Side-chain mutations in a minibinder against a hemerythrin-like domain-containing protein

The target is a hemerythrin-like domain-containing protein, with this sequence: MSQLTKTLSEEHQNILKVIDALEKEANELQRGKELDKTFLRKAVDFIKNYADKFHHMKEEDILFKELCADSNKENMRCNPVHQMLHEHDLGREHVKGIVEGLEESDKEKVIEHLWGYCSLLKEHIFKEDNILYPMADQVLSEEIMKKLHKESNKVENDRKKDKIKYLAFVKAIGKRT

The starting minibinder is: SEQMERIVRTVEKQPGLSAEEIVMLLFQSIPEVMGETGITPEELERRVLRLVRRYRAERAARQ

Predicted complex (target, then binder):
């Protein structure tokens, strides 16, 4: 496993911890718990800034861009990337639904989009960790992967304060329950 | 999940598929072949093999 895909998979573990907490919250809301808008707004903030702007940006702008760079390979490499990009967009739609539900105090809408987001992201992460990232390590040269890792490190340095903030949120979620 | 791991192993065992073909099949096939809770490993394998055969037929038709 290259350093780039190892780093991305480690970020998935942080995202999965938040997803587990969100599934639990959705189930509790279904059982009659009142909306915890403070917690859910913090979770949305994590999703938008850690899972999306930090993690997915590195995937879309660095790793996926390189996987699709060969225009003569229409095709097998790039089709899985298009699927993953589509799933990122579906995730963004669920987040939009959560935000709208919170603004409207529509508990049912919040629950449905929480379940949808969590289900989508679990399958999405499995495919990346077990299928796409291993393929990327196999088909891209070690030299290319080192270059991509350097580009990834620049994103991490630019977002260092955000990374610290959101990792603290992940740790706090573990203590909350 | 256990079903997803079984799908991956079944496709990877199929001869005459490139690494890129395996990934494409797995990404396109997982939703179609995952069944209800309780699907047997044998039925899961049959569904996967049906999809591999379909892909091979489509590939042959393009050539």
């Amino acid at each position: 496993m290259s350093q780039l895909t190892k780093t991305l998979s480690e970020e998935h573990q942080n995202i999965l911890k938040v997803i587990d907490a969100l599934e639990k919250e959705a189930n509790e809301l279904q059982r009659g718990k009142e909306l915890d808008k403070t917690f859910l707004r913090k979770a949305v903030d994590f999703i938008k800034n850690y899972a999306d702007k930090f993690h997915h940006m590195k995937e879309e702008d660095i790793l996926f861009k390189e996987l699709c760079a060969d225009s003569n390979k229409e095709n097998m490499r790039c089709n899985p990337v298009h699927q993953m990009l589509h799933e990122h967009d579906l995730g963004r739609e669920h987040v939009k639904g959560i935000v709208e539900g919170l603004e409207e105090s529509d508990k049912e809408k919040v629950i449905e989009h929480l379940w949808g987001y969590c289900s989508l992201l679990k399958e999405h992460i499995f495919k990346e960790d077990n299928i796409l990232y291993p393929m990327a390590d196999q088909v891209l040269s070690e030299e290319i992967m080192k270059k991509l890792h350097k580009e990834s490190n620049k994103v991490e340095n630019d977002r260092k304060k955000d990374k610290i903030k959101y990792l603290a949120f992940v740790k706090a979620i573990g203590k909350r329950t | 999940s256990e079903q997803m791991e079984r799908i991956v192993r079944t496709v990877e065992k199929q001869p005459g598929l490139s690494a890129e073909e395996i990934v494409m099949l797995l990404f396109q096939s997982i939703p179609e072949v995952m069944g209800e809770t309780g699907i047997t490993p044998e039925e899961l394998e049959r569904r996967v093999l049906r999809l591999v055969r379909r892909y091979r037929a489509e590939r042959a038709a393009r050539q």

All structures and effects on binding described here are computed rather than measured.

The predicted effect of E20P, in the binder's second helix, is neutral. The glutamate forms a salt bridge with target R77, whereas the proline rests against target M76 and R77. The new packing may make up for the lost charge pair, and the starting sequence remains the working design.

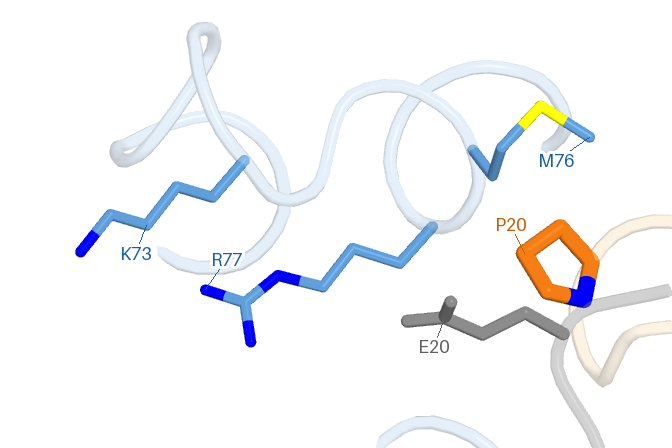
E20P beside target K73, M76 and R77, with the old side chain in gray, the new one in orange and target residues in blue. Only one of the repeated predictions is pictured each time, with dashes for its possible hydrogen bonds; the text goes by what most predictions agree on, which may be fewer bonds.

In the model, F27Q appears to compromise binding. The phenylalanine reaches from helix 2 into a patch formed by target P80, Q83, M84, K127, I131 and L132. With glutamine there, the binder cannot be placed reliably on the target, probably because a polar amide is a poor substitute for a ring on this largely nonpolar surface. F27 stays.

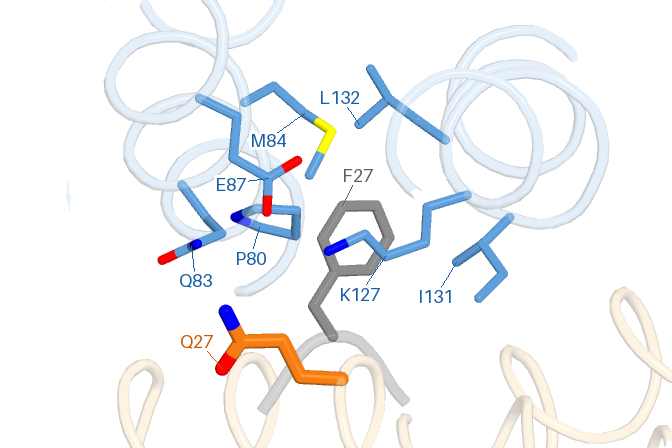
F27Q among target P80, Q83, M84, E87, K127, I131 and L132.

Predicted binding improves after M34R. The methionine, in the loop following helix 2, has no consistent partner, while the arginine forms a salt bridge with target E123. It also comes near the positive charge of target K127, but the attraction seems to outweigh that. Binder F27 loses touch with target L132, while binder V8, E20 and I30 gain packing against target F126, R77 and E123, respectively. This candidate becomes the working design.

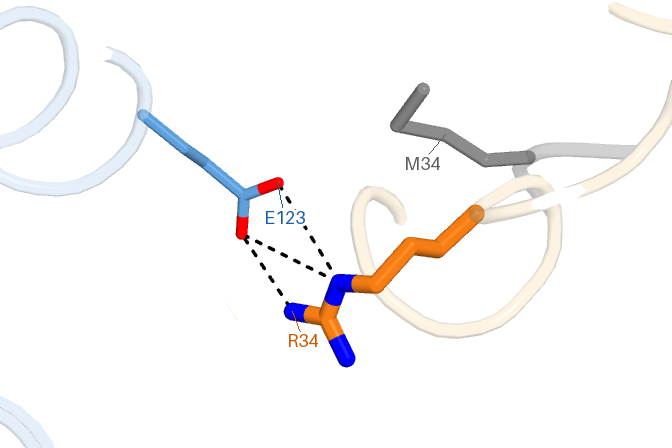
M34R and target E123, with the old binder laid onto the new pose.

For V23A, the computed binding outlook is strongly positive. The valine on helix 2 touches target P80, I131 and M135, and the alanine keeps only M135. Binder V8 also loses target I131, but binder E20 gains a salt bridge with target R77 and a contact with V139. My reading is that valine is too bulky here, and that a methyl group lets the helix settle more comfortably. A23 is carried forward.

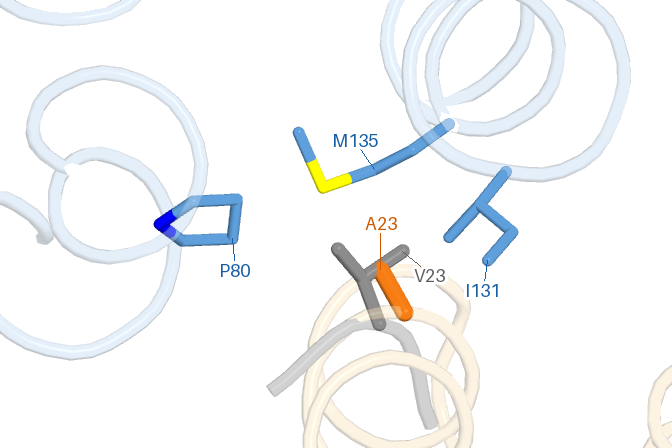
V23A with target P80, I131 and M135.

The effect of L26M on modelled binding is favorable. Both side chains lie against target I131 from helix 2, and the visible difference is that binder V8 regains its own contact with I131. The unbranched, flexible methionine may make it easier for both helices to close around that isoleucine. M26 joins the working design.

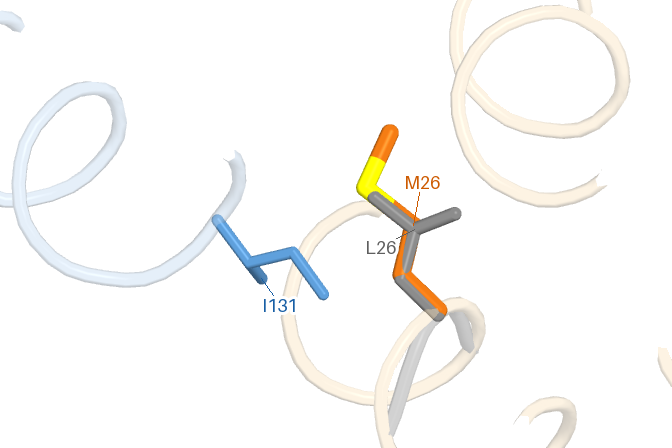
L26M next to target I131.

By prediction, R34Q appears to weaken binding. From the loop, glutamine still reaches target E123, but with a hydrogen bond in place of the salt bridge. Removing the like charge near target K127 does not seem to compensate, which suggests that the charge pair with E123 is what makes arginine useful. R34 is kept.

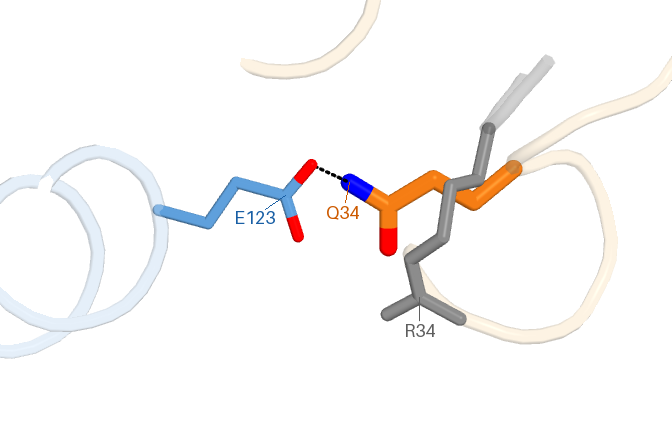
R34Q next to target E123.

Computed binding deteriorates sharply after F27Y. In the working design, the phenylalanine sits against target P80, M84, K127 and I131, while the tyrosine candidate has no trustworthy placement from which to read contacts. Since only a hydroxyl has been added, I suspect the site lacks either the room or a polar partner for it. The mutation is dropped.

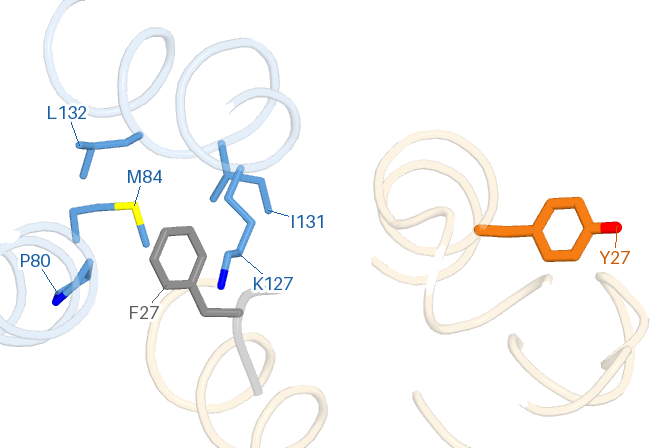
F27Y laid onto the earlier design's pose, with target P80, M84, K127, I131 and L132.

The predicted outlook for M4I, in helix 1, is strongly negative. Methionine lies against target F126. Isoleucine touches both F126 and E123, but binder V8 loses its contact with F126. Branching close to the backbone may disturb how this helix meets the ring, though the contacts only partly explain so large a drop. The working design keeps M4.

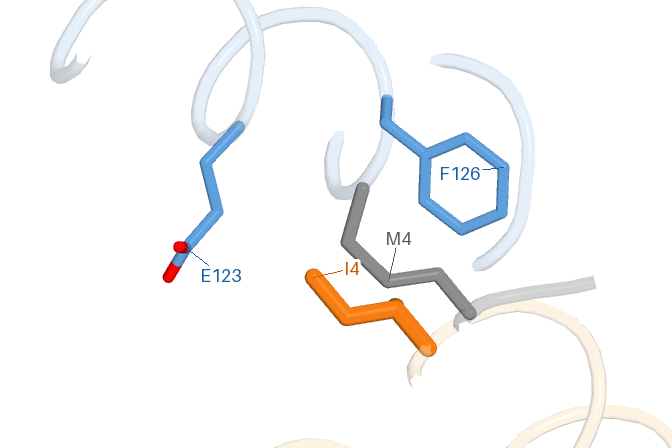
M4I with target E123 and F126.

A57R has a neutral effect on computed binding. The position is on helix 3, where neither alanine nor arginine makes lasting contact with the target, so the added charge presumably has nothing to act on. The mutation is not carried forward.

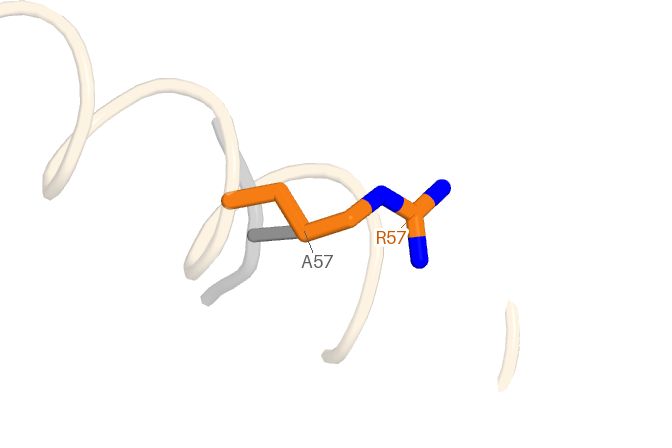
A57R, with no target residue close enough to be drawn.

In the calculation, F27V appears to compromise binding severely. The ring that meets target P80, M84, K127 and I131 is gone, and the model finds no convincing arrangement of the complex. Valine is nonpolar but probably too short to span the patch. Taken with glutamine and tyrosine, this points to a site that needs both size and a nonpolar side chain, and F27 remains.

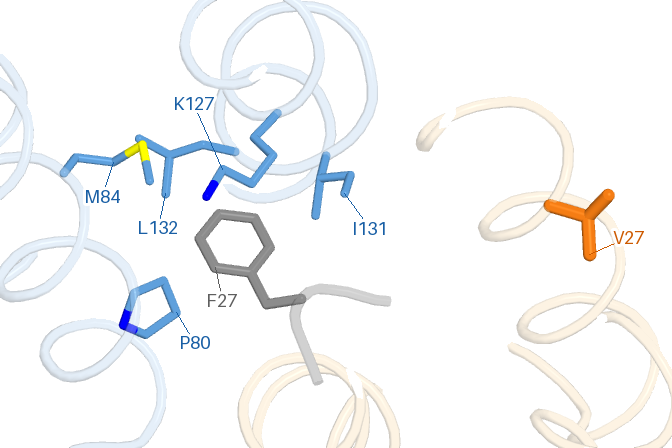
F27V laid onto the earlier design's pose, with target P80, M84, K127, I131 and L132.

Modelled binding falls steeply after E21D. The glutamate, early in helix 2, leans on target M76, and the shorter aspartate makes no stable contact. Binder E20 and A23 pick up target P80 and binder M24 picks up N79, while in helix 1, E5 and V8 let go of target F126 and V8 also leaves I131. The charge is unchanged, so reach seems to matter, perhaps by holding the binder at an angle that keeps helix 1 engaged. E21 is retained.

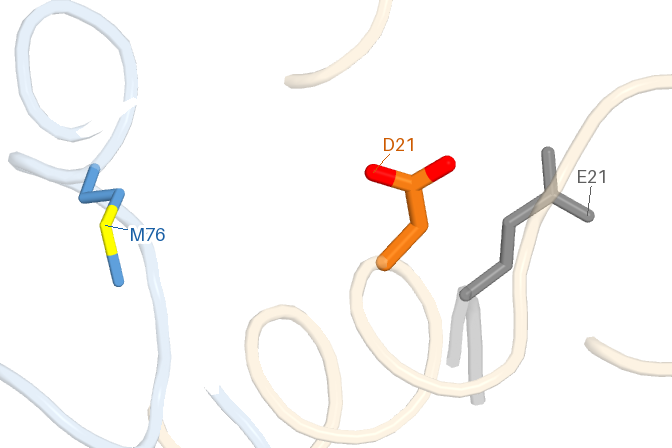
E21D next to target M76.

For P31N, the expected binding outlook is positive. The proline, late in helix 2, has no regular contact with the target. Asparagine forms a hydrogen bond with target Q83, and binder R34 adds packing against target E123. A small amide plausibly suits this polar edge of the site, and removing proline may also relax the helix. This candidate is the new working design.

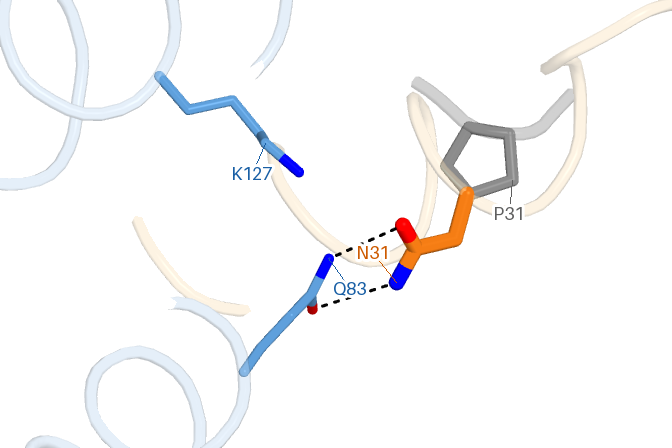
P31N with target Q83 and K127.

The predicted effect of V8Y is highly detrimental. From helix 1, valine fits against target F126 and I131, whereas tyrosine touches N130 instead. Binder E20 also loses its packing with target M135, as does binder R34 with target E123. The ring is probably too large for the space that valine fills, and V8 stays.

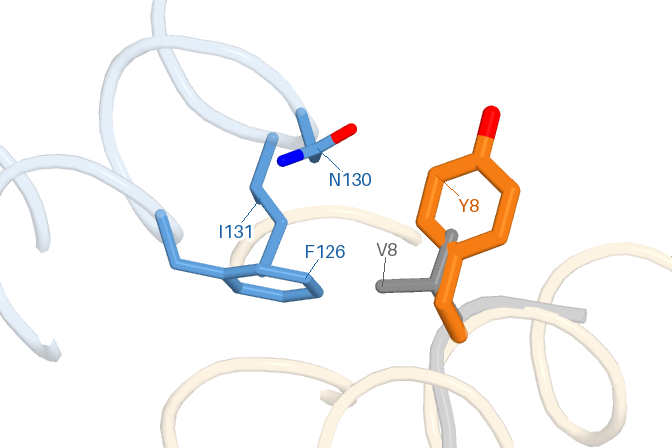
V8Y with target F126, N130 and I131.

According to the model, M4Y appears to be neutral. In the current working design, methionine touches target E123 and F126. Tyrosine keeps both and adds a hydrogen bond to E123, and binder I30 gains target F126, yet these additions bring no clear benefit. Set beside isoleucine, the result suggests that shape matters more than bulk at this position. The working design is unchanged.

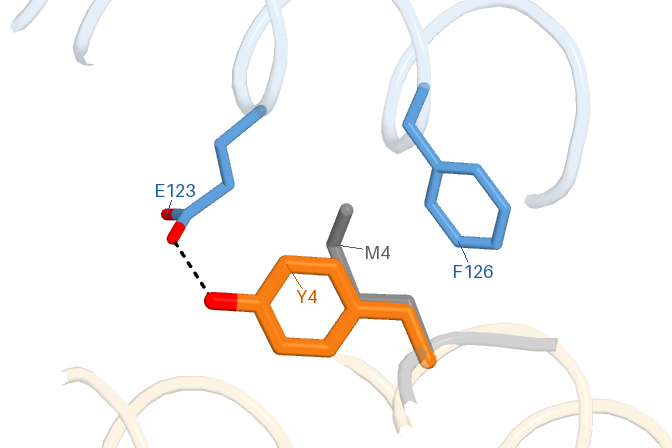
M4Y with target E123 and F126.

Predicted binding becomes much worse after A23Y. Alanine touches only target M135, while tyrosine spreads over I131, P134 and M135. Binder I30 gains target F126 and binder R34 gains a salt bridge with target E87, but binder V8, A19 and E20 lose target I131, Q138 and M76, respectively. As with valine, a larger residue touches more of the target and fares worse, likely because it props helix 2 out of position. A23 is kept.

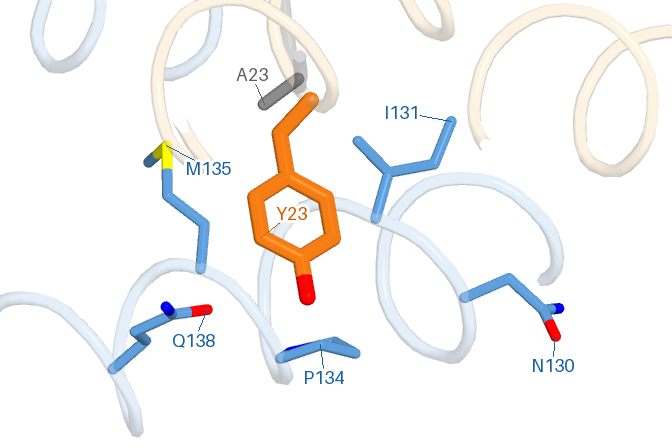
A23Y with target N130, I131, P134, M135 and Q138.

The modelled binding outlook for I30E is strongly negative. The isoleucine on helix 2 lies along target E123 and K127. Glutamate stays against K127 and forms a salt bridge with it, but leaves E123. Binder M4 and R34 also lose their packing with target E123, and binder E20 loses target M135, although binder S1 gains a hydrogen bond to E123. An acid so near E123 may repel it and give up useful nonpolar contact, at a cost the salt bridge cannot repay. I30 remains.

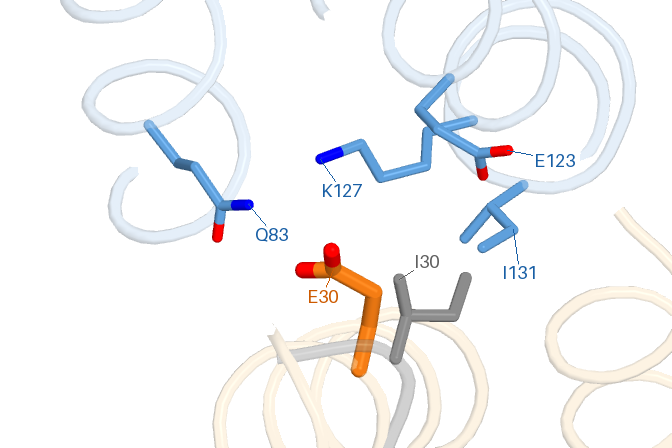
I30E with target Q83, E123, K127 and I131.

The best design overall carries V23A, L26M, P31N and M34R. It is predicted to bind far better than the start, with a confidently modelled interface, and its sequence is: SEQMERIVRTVEKQPGLSAEEIAMLMFQSINEVRGETGITPEELERRVLRLVRRYRAERAARQ

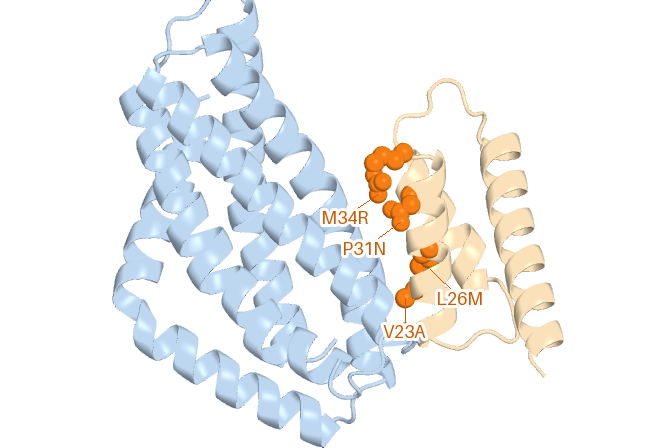
The whole final complex, with the target in pale blue, the binder in pale orange and the side chains that differ from the start as orange spheres.

The predictions favor a binder that lays helix 2 across the target's nonpolar surface around P80, M84, I131 and M135. On that helix they prefer phenylalanine at 27, a small alanine at 23, a flexible methionine at 26 and a nonpolar isoleucine at 30. Helix 1 supports it, with a compact valine at 8 against target F126 and I131, and either methionine or tyrosine at 4. Around the edge, they favor glutamate at 21, long enough to reach target M76, asparagine at 31 to hydrogen-bond with target Q83, and arginine at 34 to pair with target E123. Binder positions 20 and 57 tolerate the replacements tried.

On the same predicted evidence, the things to avoid in the binder are extra bulk at 8 or 23, a smaller or more polar residue at 27, isoleucine at 4, a shorter acid at 21, a negative charge at 30 and loss of the positive charge at 34. A new contact is not enough by itself, and the favored side chains are those that appear to let both helices stay seated on the target.